# Designing a minibinder against a Nocardia universal stress protein

Target, a universal stress protein from Nocardia: MHGEPDVERGADGPVVVGVDGTANSLPAVRMAFEEASRRKVPLIAVHAWSDSSGFDLEVLGWDAIRERADLQLSEWLADCGDEFPDVTVERRVSGDTPVRALLEYADAAQLLVVGTHGRGGLGRLALGSVSTALLHAAACPVLVVGSRETPR

Starting binder: SYYFNENGRAAEAYFKDGNLVIELGYAKPGEPFRPDPDDPYLFIPYEQVKDKSNEEILELARKFAKRYGAKLIWPPELLQ

All structures and binding effects here are computed predictions, and none has been measured.

## Y to K at position 14, P to E at position 40, L to F at position 42

In the starting binder, our reference, Y14, P40 and L42 rest against target R124, M31 and L143, respectively. Together, the replacements are a large predicted loss for binding. The model cannot place this mutant reliably, and the combination hides which change is responsible.

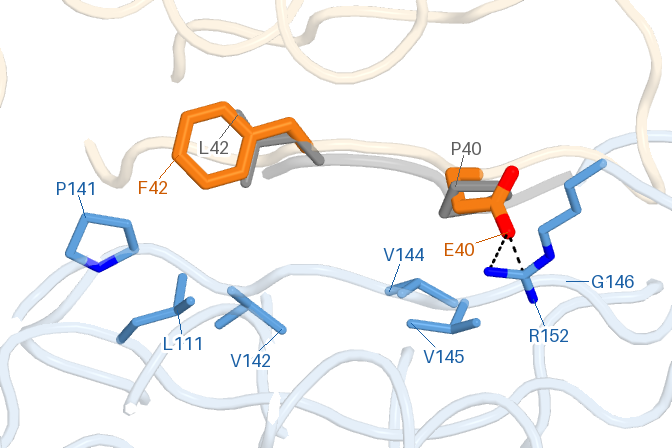
Binder P to E at position 40 and L to F at position 42 near target P141, V142 and V144, with old side chains gray, new ones orange and target residues blue. Throughout, dashed lines are the polar contacts of just the one model drawn; the text goes by what most predictions agree on, which may be fewer bonds.

## E to Y at position 23

Binder strand residue E23 lies against target R124 and forms a salt bridge with it. The mutant's estimated affinity is close to the reference's, so the reference stays. Y23 meets target L125, while binder E12 and Y14 lose hold of R124. The new hydrophobic contact may offset those losses.

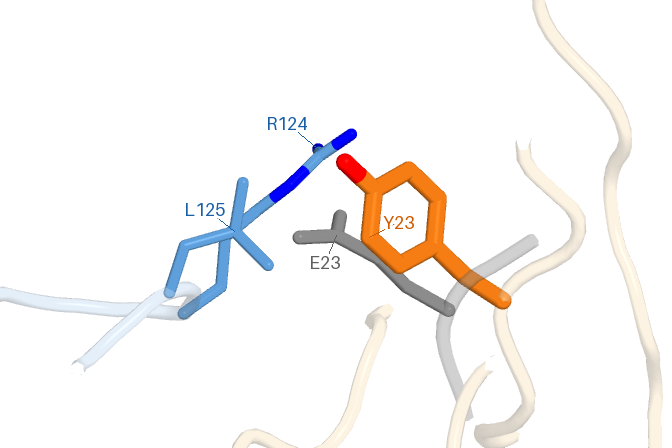
Binder E to Y at position 23, with target R124 and L125.

## K to E at position 16, D to E at position 36, R to Y at position 67

Binder K16 grazes target L125, D36 pairs with target R148, and R67 pairs with target E35 while lying against R38. This mutant shows a predicted loss of affinity. The binder shifts, neither new glutamate finds a lasting partner, and Y67 only brushes target E34. Losing the salt bridges may contribute.

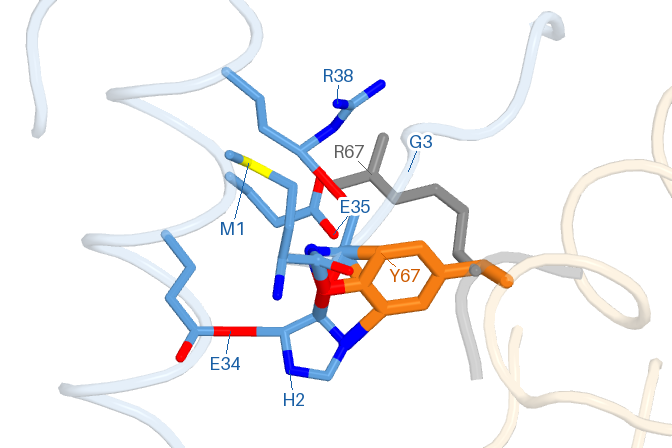
Binder R to Y at position 67, with target E34, E35 and R38.

## F to L at position 64

F64, on the binder's helix, covers target L143. The mutant is modelled to engage the target less tightly than the reference and has no dependable docked position. Leucine is still hydrophobic, but may be too small to cover this patch.

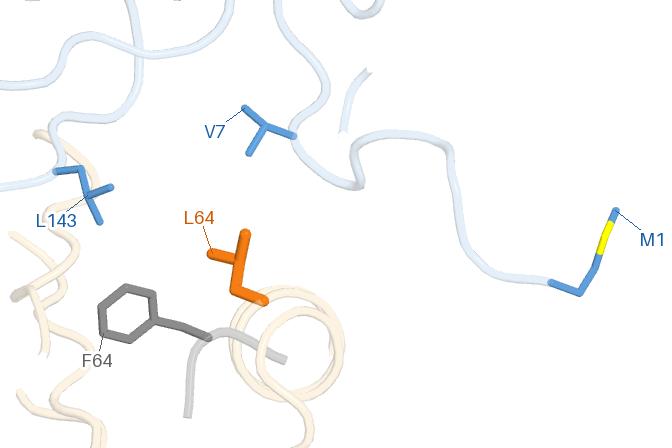
Binder F to L at position 64, with target V7 and L143.

## P to E at position 40

Binder P40 sits against target M31, just before the binder's third strand. With this replacement alone, the model expects binding to fall. E40 reaches target M31 and L143, but the binder loses a salt bridge to R124 and a backbone hydrogen bond to R148, while gaining one to G146. A flexible, charged residue probably suits this nonpolar spot less well than proline.

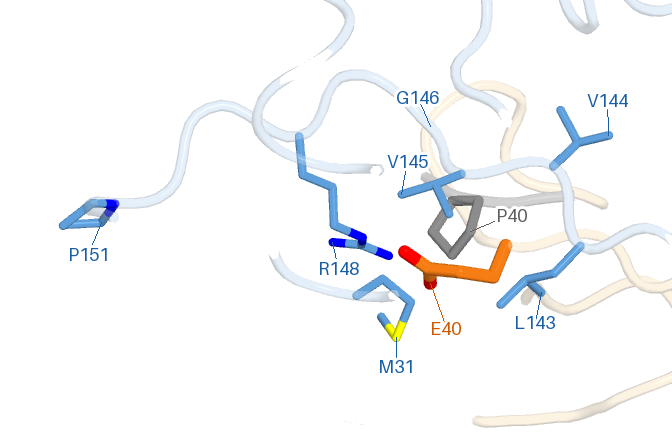
Binder P to E at position 40, with target M31 and L143.

## L to F at position 42

Binder strand residue L42 contacts target L143. This replacement alone is a large predicted loss, leaving no reliable model of the complex. It could account for the first mutant's outcome by itself. The ring is probably too bulky or too rigid to fit against the target's strand.

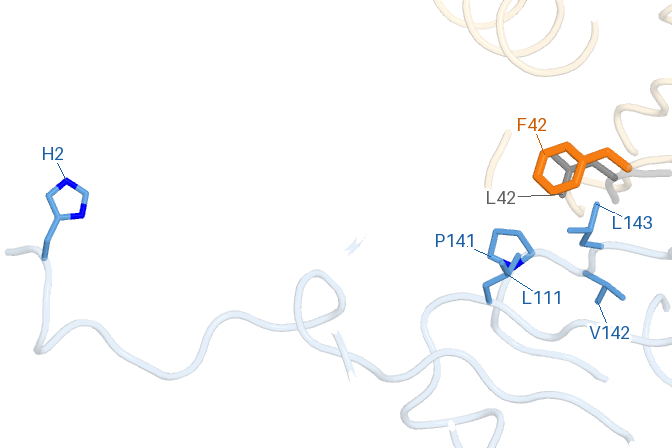
Binder L to F at position 42, with target L111, P141 and L143.

## P to I at position 40, L to V at position 42, R to F at position 67

Binder P40 and L42 touch target M31 and L143, and R67 pairs with target E35. Estimated affinity is far below the reference's, and the binder's placement is uncertain. Hydrophobicity alone seems insufficient here, though the three effects cannot be separated.

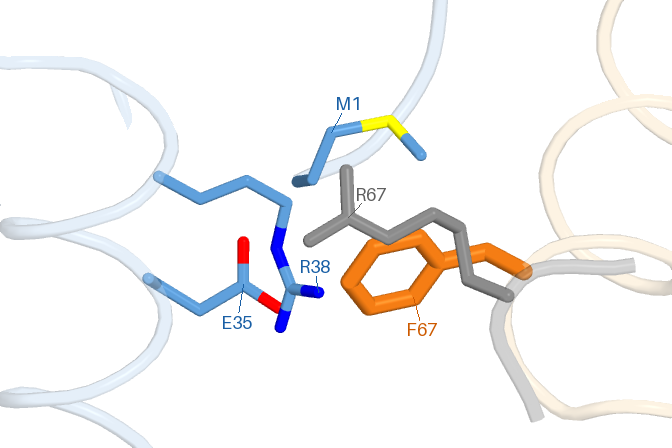
Binder R to F at position 67, with the mutant overlaid on the earlier design's pose near target E35 and R38.

## Q to L at position 48

Binder loop residue Q48 lies against target R9 and P141 and hydrogen-bonds to the backbone of A139. The mutant shows a large gain in predicted affinity and becomes the reference. L48 nestles against target C140 and P141. Covering this nonpolar loop apparently outweighs losing both the hydrogen bond and binder E12's salt bridge to target R124.

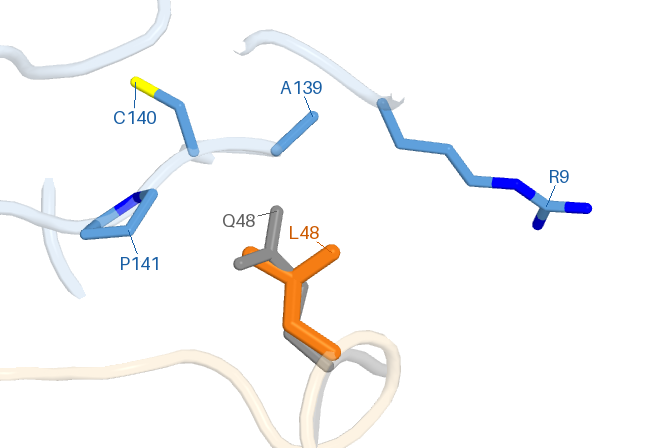
Binder Q to L at position 48, with target R9, A139, C140 and P141.

## L to I at position 60

Binder helix residue L60 has no lasting contact with the target. The mutant is predicted to bind about as tightly as the reference, which stays. I60 only skims target V7, consistent with a conservative change at the interface's edge.

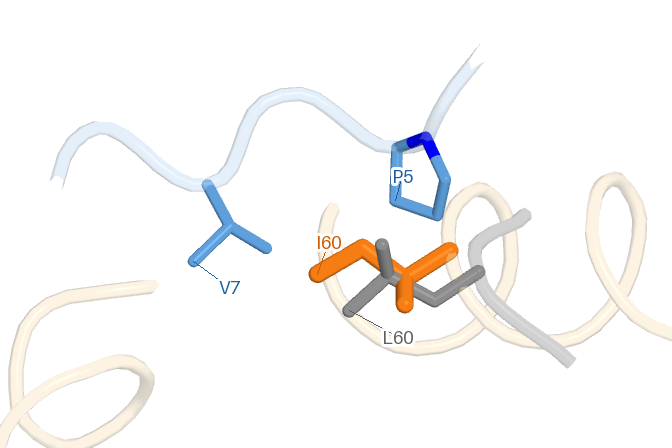
Binder L to I at position 60, with target P5 and V7.

## Y to P at position 41

Binder strand residue Y41 leans on target V144 and shares a backbone hydrogen bond with it. The model expects binding to fall sharply. P41 retains a backbone bond to V144 and touches target L125, but the binder shifts and loses contacts with target R148. Proline lacks a backbone NH and fits strands poorly, so it may strain the pairing.

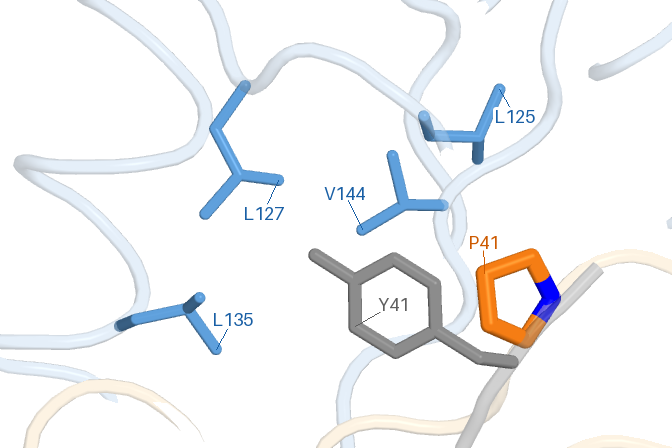
Binder Y to P at position 41, with target L125 and V144.

## E to Y at position 23, Y to V at position 41, L to I at position 60

In the current reference, binder E23 and L60 have no persistent target partners, while Y41 pairs with target V144. The combination is predicted to be roughly binding-neutral and is not kept. Y23 lies along target R124 and hydrogen-bonds to the L125 backbone, while V41 keeps the strand pairing and touches L125. These gains may balance the target R148 contacts lost as the binder shifts.

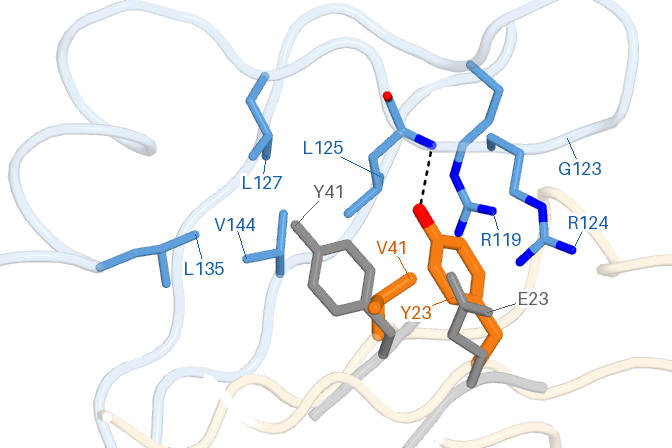
Binder Y to V at position 41 and E to Y at position 23, with target R124, L125 and V144.

## Y to V at position 41, L to I at position 60, W to E at position 74

Of these binder residues, only Y41 steadily contacts the target, at V144. Estimated affinity is higher than the reference's, and all three replacements carry forward into the new reference.

V41 keeps the backbone bond, I60 grazes target V7, and E74 finds no partner. The binder shifts, giving up target R148 contacts, while its P40 reaches target L143, F43 reaches V144, and Y68 hydrogen-bonds to E35. Valine favors strands and may help this seating, but no replacement can be credited alone.

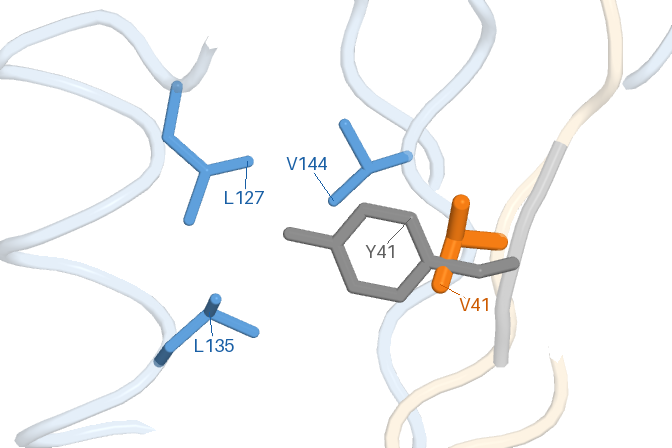
Binder Y to V at position 41, with target L127, L135 and V144.

## F to Y at position 4, E to K at position 6, K to E at position 16

None of these binder residues stays in touch with the target. The mutant shows a predicted loss of affinity. The new side chains also lack partners, and binder N19 gains a hydrogen bond to the target L135 backbone, so the contacts do not explain the loss.

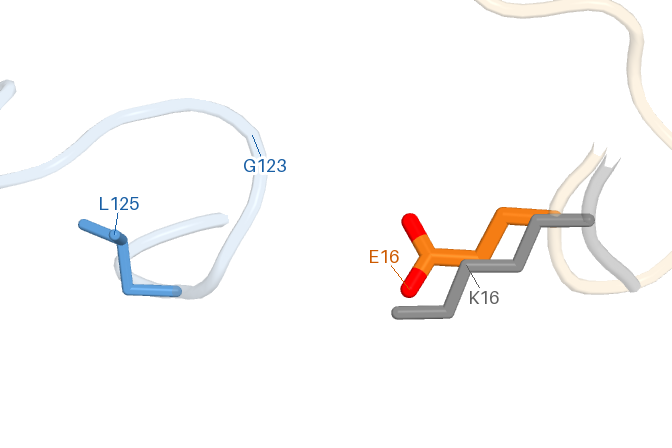
Binder K to E at position 16, with target G123 and L125.

## D to S at position 39, P to Q at position 40, F to W at position 43

Binder D39 brushes target V144 and G146, and P40 touches M31 and L143. Binder F43 covers target L135 and V144 while pairing with the V142 backbone. The mutant is modelled to bind far less tightly than the reference. S39 gains a backbone bond to target G146 and Q40 keeps proline's partners, but W43 loses V144 and binder I44 loses P141. The larger ring may disturb the fit, though polarity at position 40 could also contribute.

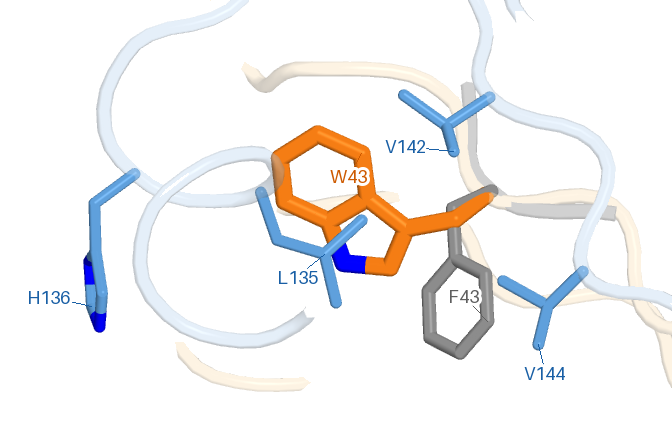
Binder F to W at position 43, with target L135, V142 and V144.

## D to N at position 38, F to Y at position 64, R to E at position 67

Binder D38 skims target G146 and S147, and F64 covers L143. Binder R67 pairs with target E35, close to the like charges of R38 and R39. The model expects binding to fall. N38 grazes target R148, Y64 keeps L143, and E67 switches its salt bridge to R38. The reversed charge looks sensible locally, but binder I44 loses target P141, and the cause remains unclear.

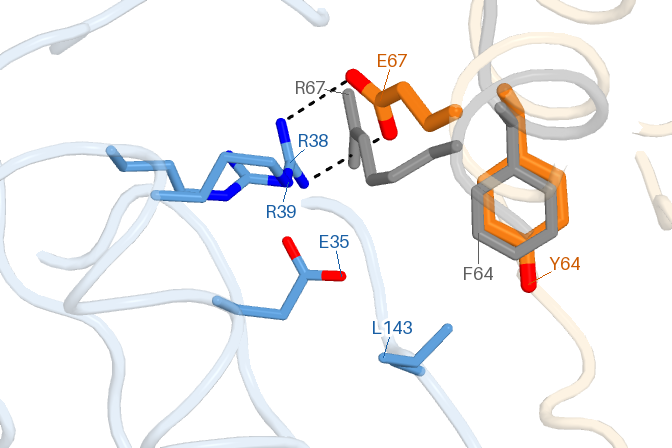
Binder R to E at position 67 and F to Y at position 64, with target E35, R38, R39 and L143.

## L to A at position 42, F to V at position 43, Y to R at position 68

Binder L42 contacts target L143, F43 covers L135 and V144, and Y68 touches M31 and hydrogen-bonds to E35. The combination is a predicted loss. The binder shifts, A42 hardly reaches target L143, and V43 loses V144. Binder R68 takes over the salt bridge to target E35 from R67. The smaller strand side chains probably leave hydrophobic surface poorly covered.

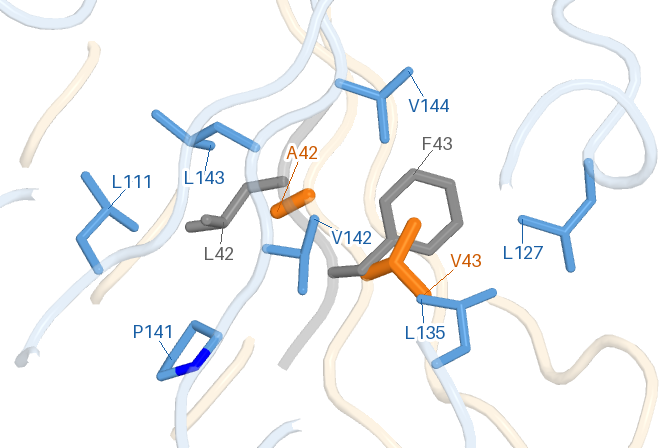
Binder F to V at position 43 and L to A at position 42, with target L135, L143 and V144.

## E to R at position 12, K to R at position 16, F to H at position 43

Here binder E12 and K16 lack regular partners, while F43 covers target L135 and V144. Estimated affinity is far below the reference's. Neither arginine engages the target, and H43 keeps phenylalanine's partners, so lost contacts are no explanation. A polar ring may suit this hydrophobic patch poorly, although its effect is not isolated.

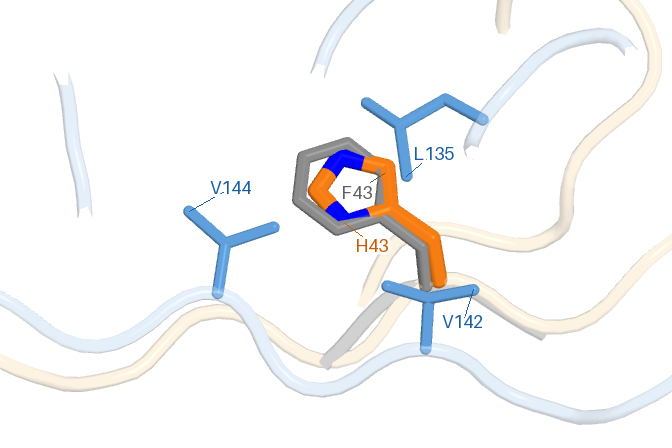
Binder F to H at position 43, with target L135, V142 and V144.

## E to Y at position 23, F to W at position 64, Y to F at position 68

In this reference, binder E23 forms a salt bridge with target R124, F64 covers L143, and Y68 contacts M31 and E35. The mutant shows a gain in predicted affinity, and all three replacements are kept.

Y23 lies along target R124 and hydrogen-bonds to the L125 backbone, and binder P35 also reaches R124. W64 stays on target L143, while F68 has no lasting contact. A broader ring over L143 may help, but the credit cannot be divided, and tyrosine at position 23 was predicted to be neutral alone in the starting binder.

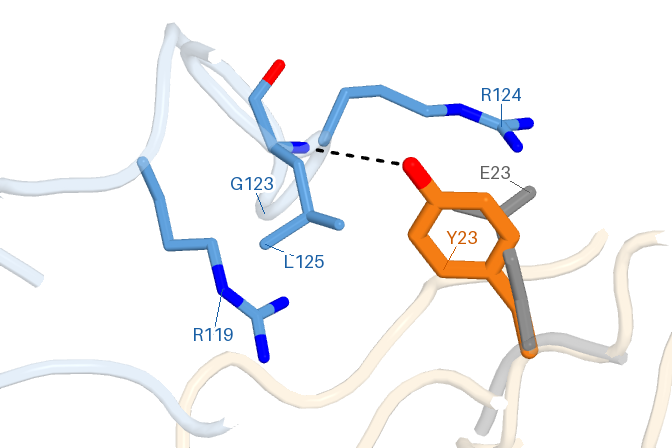
Binder E to Y at position 23, with target R124 and L125.

## What this target wants from a binder

That last mutant is the best design overall, with a confidently modelled interface and far stronger predicted binding than the start.

Final binder: SYYFNENGRAAEAYFKDGNLVIYLGYAKPGEPFRPDPDDPVLFIPYELVKDKSNEEILEIARKWAKRFGAKLIEPPELLQ

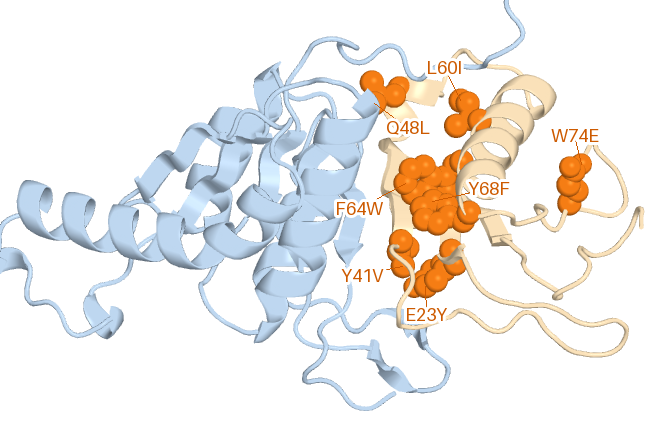
The final complex, with the target pale blue, the binder pale orange and side chains changed from the start as orange spheres.

The predictions favor a binder strand whose positions 41 and 43 pair with the backbone of target V144 and V142, surrounded by well-fitted hydrophobic side chains. That means proline at binder position 40 against target M31 and L143, valine or tyrosine at 41, leucine at 42 against L143, and phenylalanine at 43 over L125, L135 and V144. Leucine at binder position 48, against target C140 and P141, gives the clearest predicted gain from a single replacement.

Around this core, the predictions favor a large nonpolar ring at binder position 64 over target L143. The best design also has tyrosine at 23 beside target R124 and L125, and arginine at 67 paired with target E35, though neither is shown to help alone. Contacts with target R148 appear dispensable.

The predictions argue against glutamate at binder position 40, proline at 41, phenylalanine at 42 and leucine at 64. Shrinking position 42, or making 43 smaller, larger or more polar, also looks unfavorable, although that evidence comes only from combined replacements.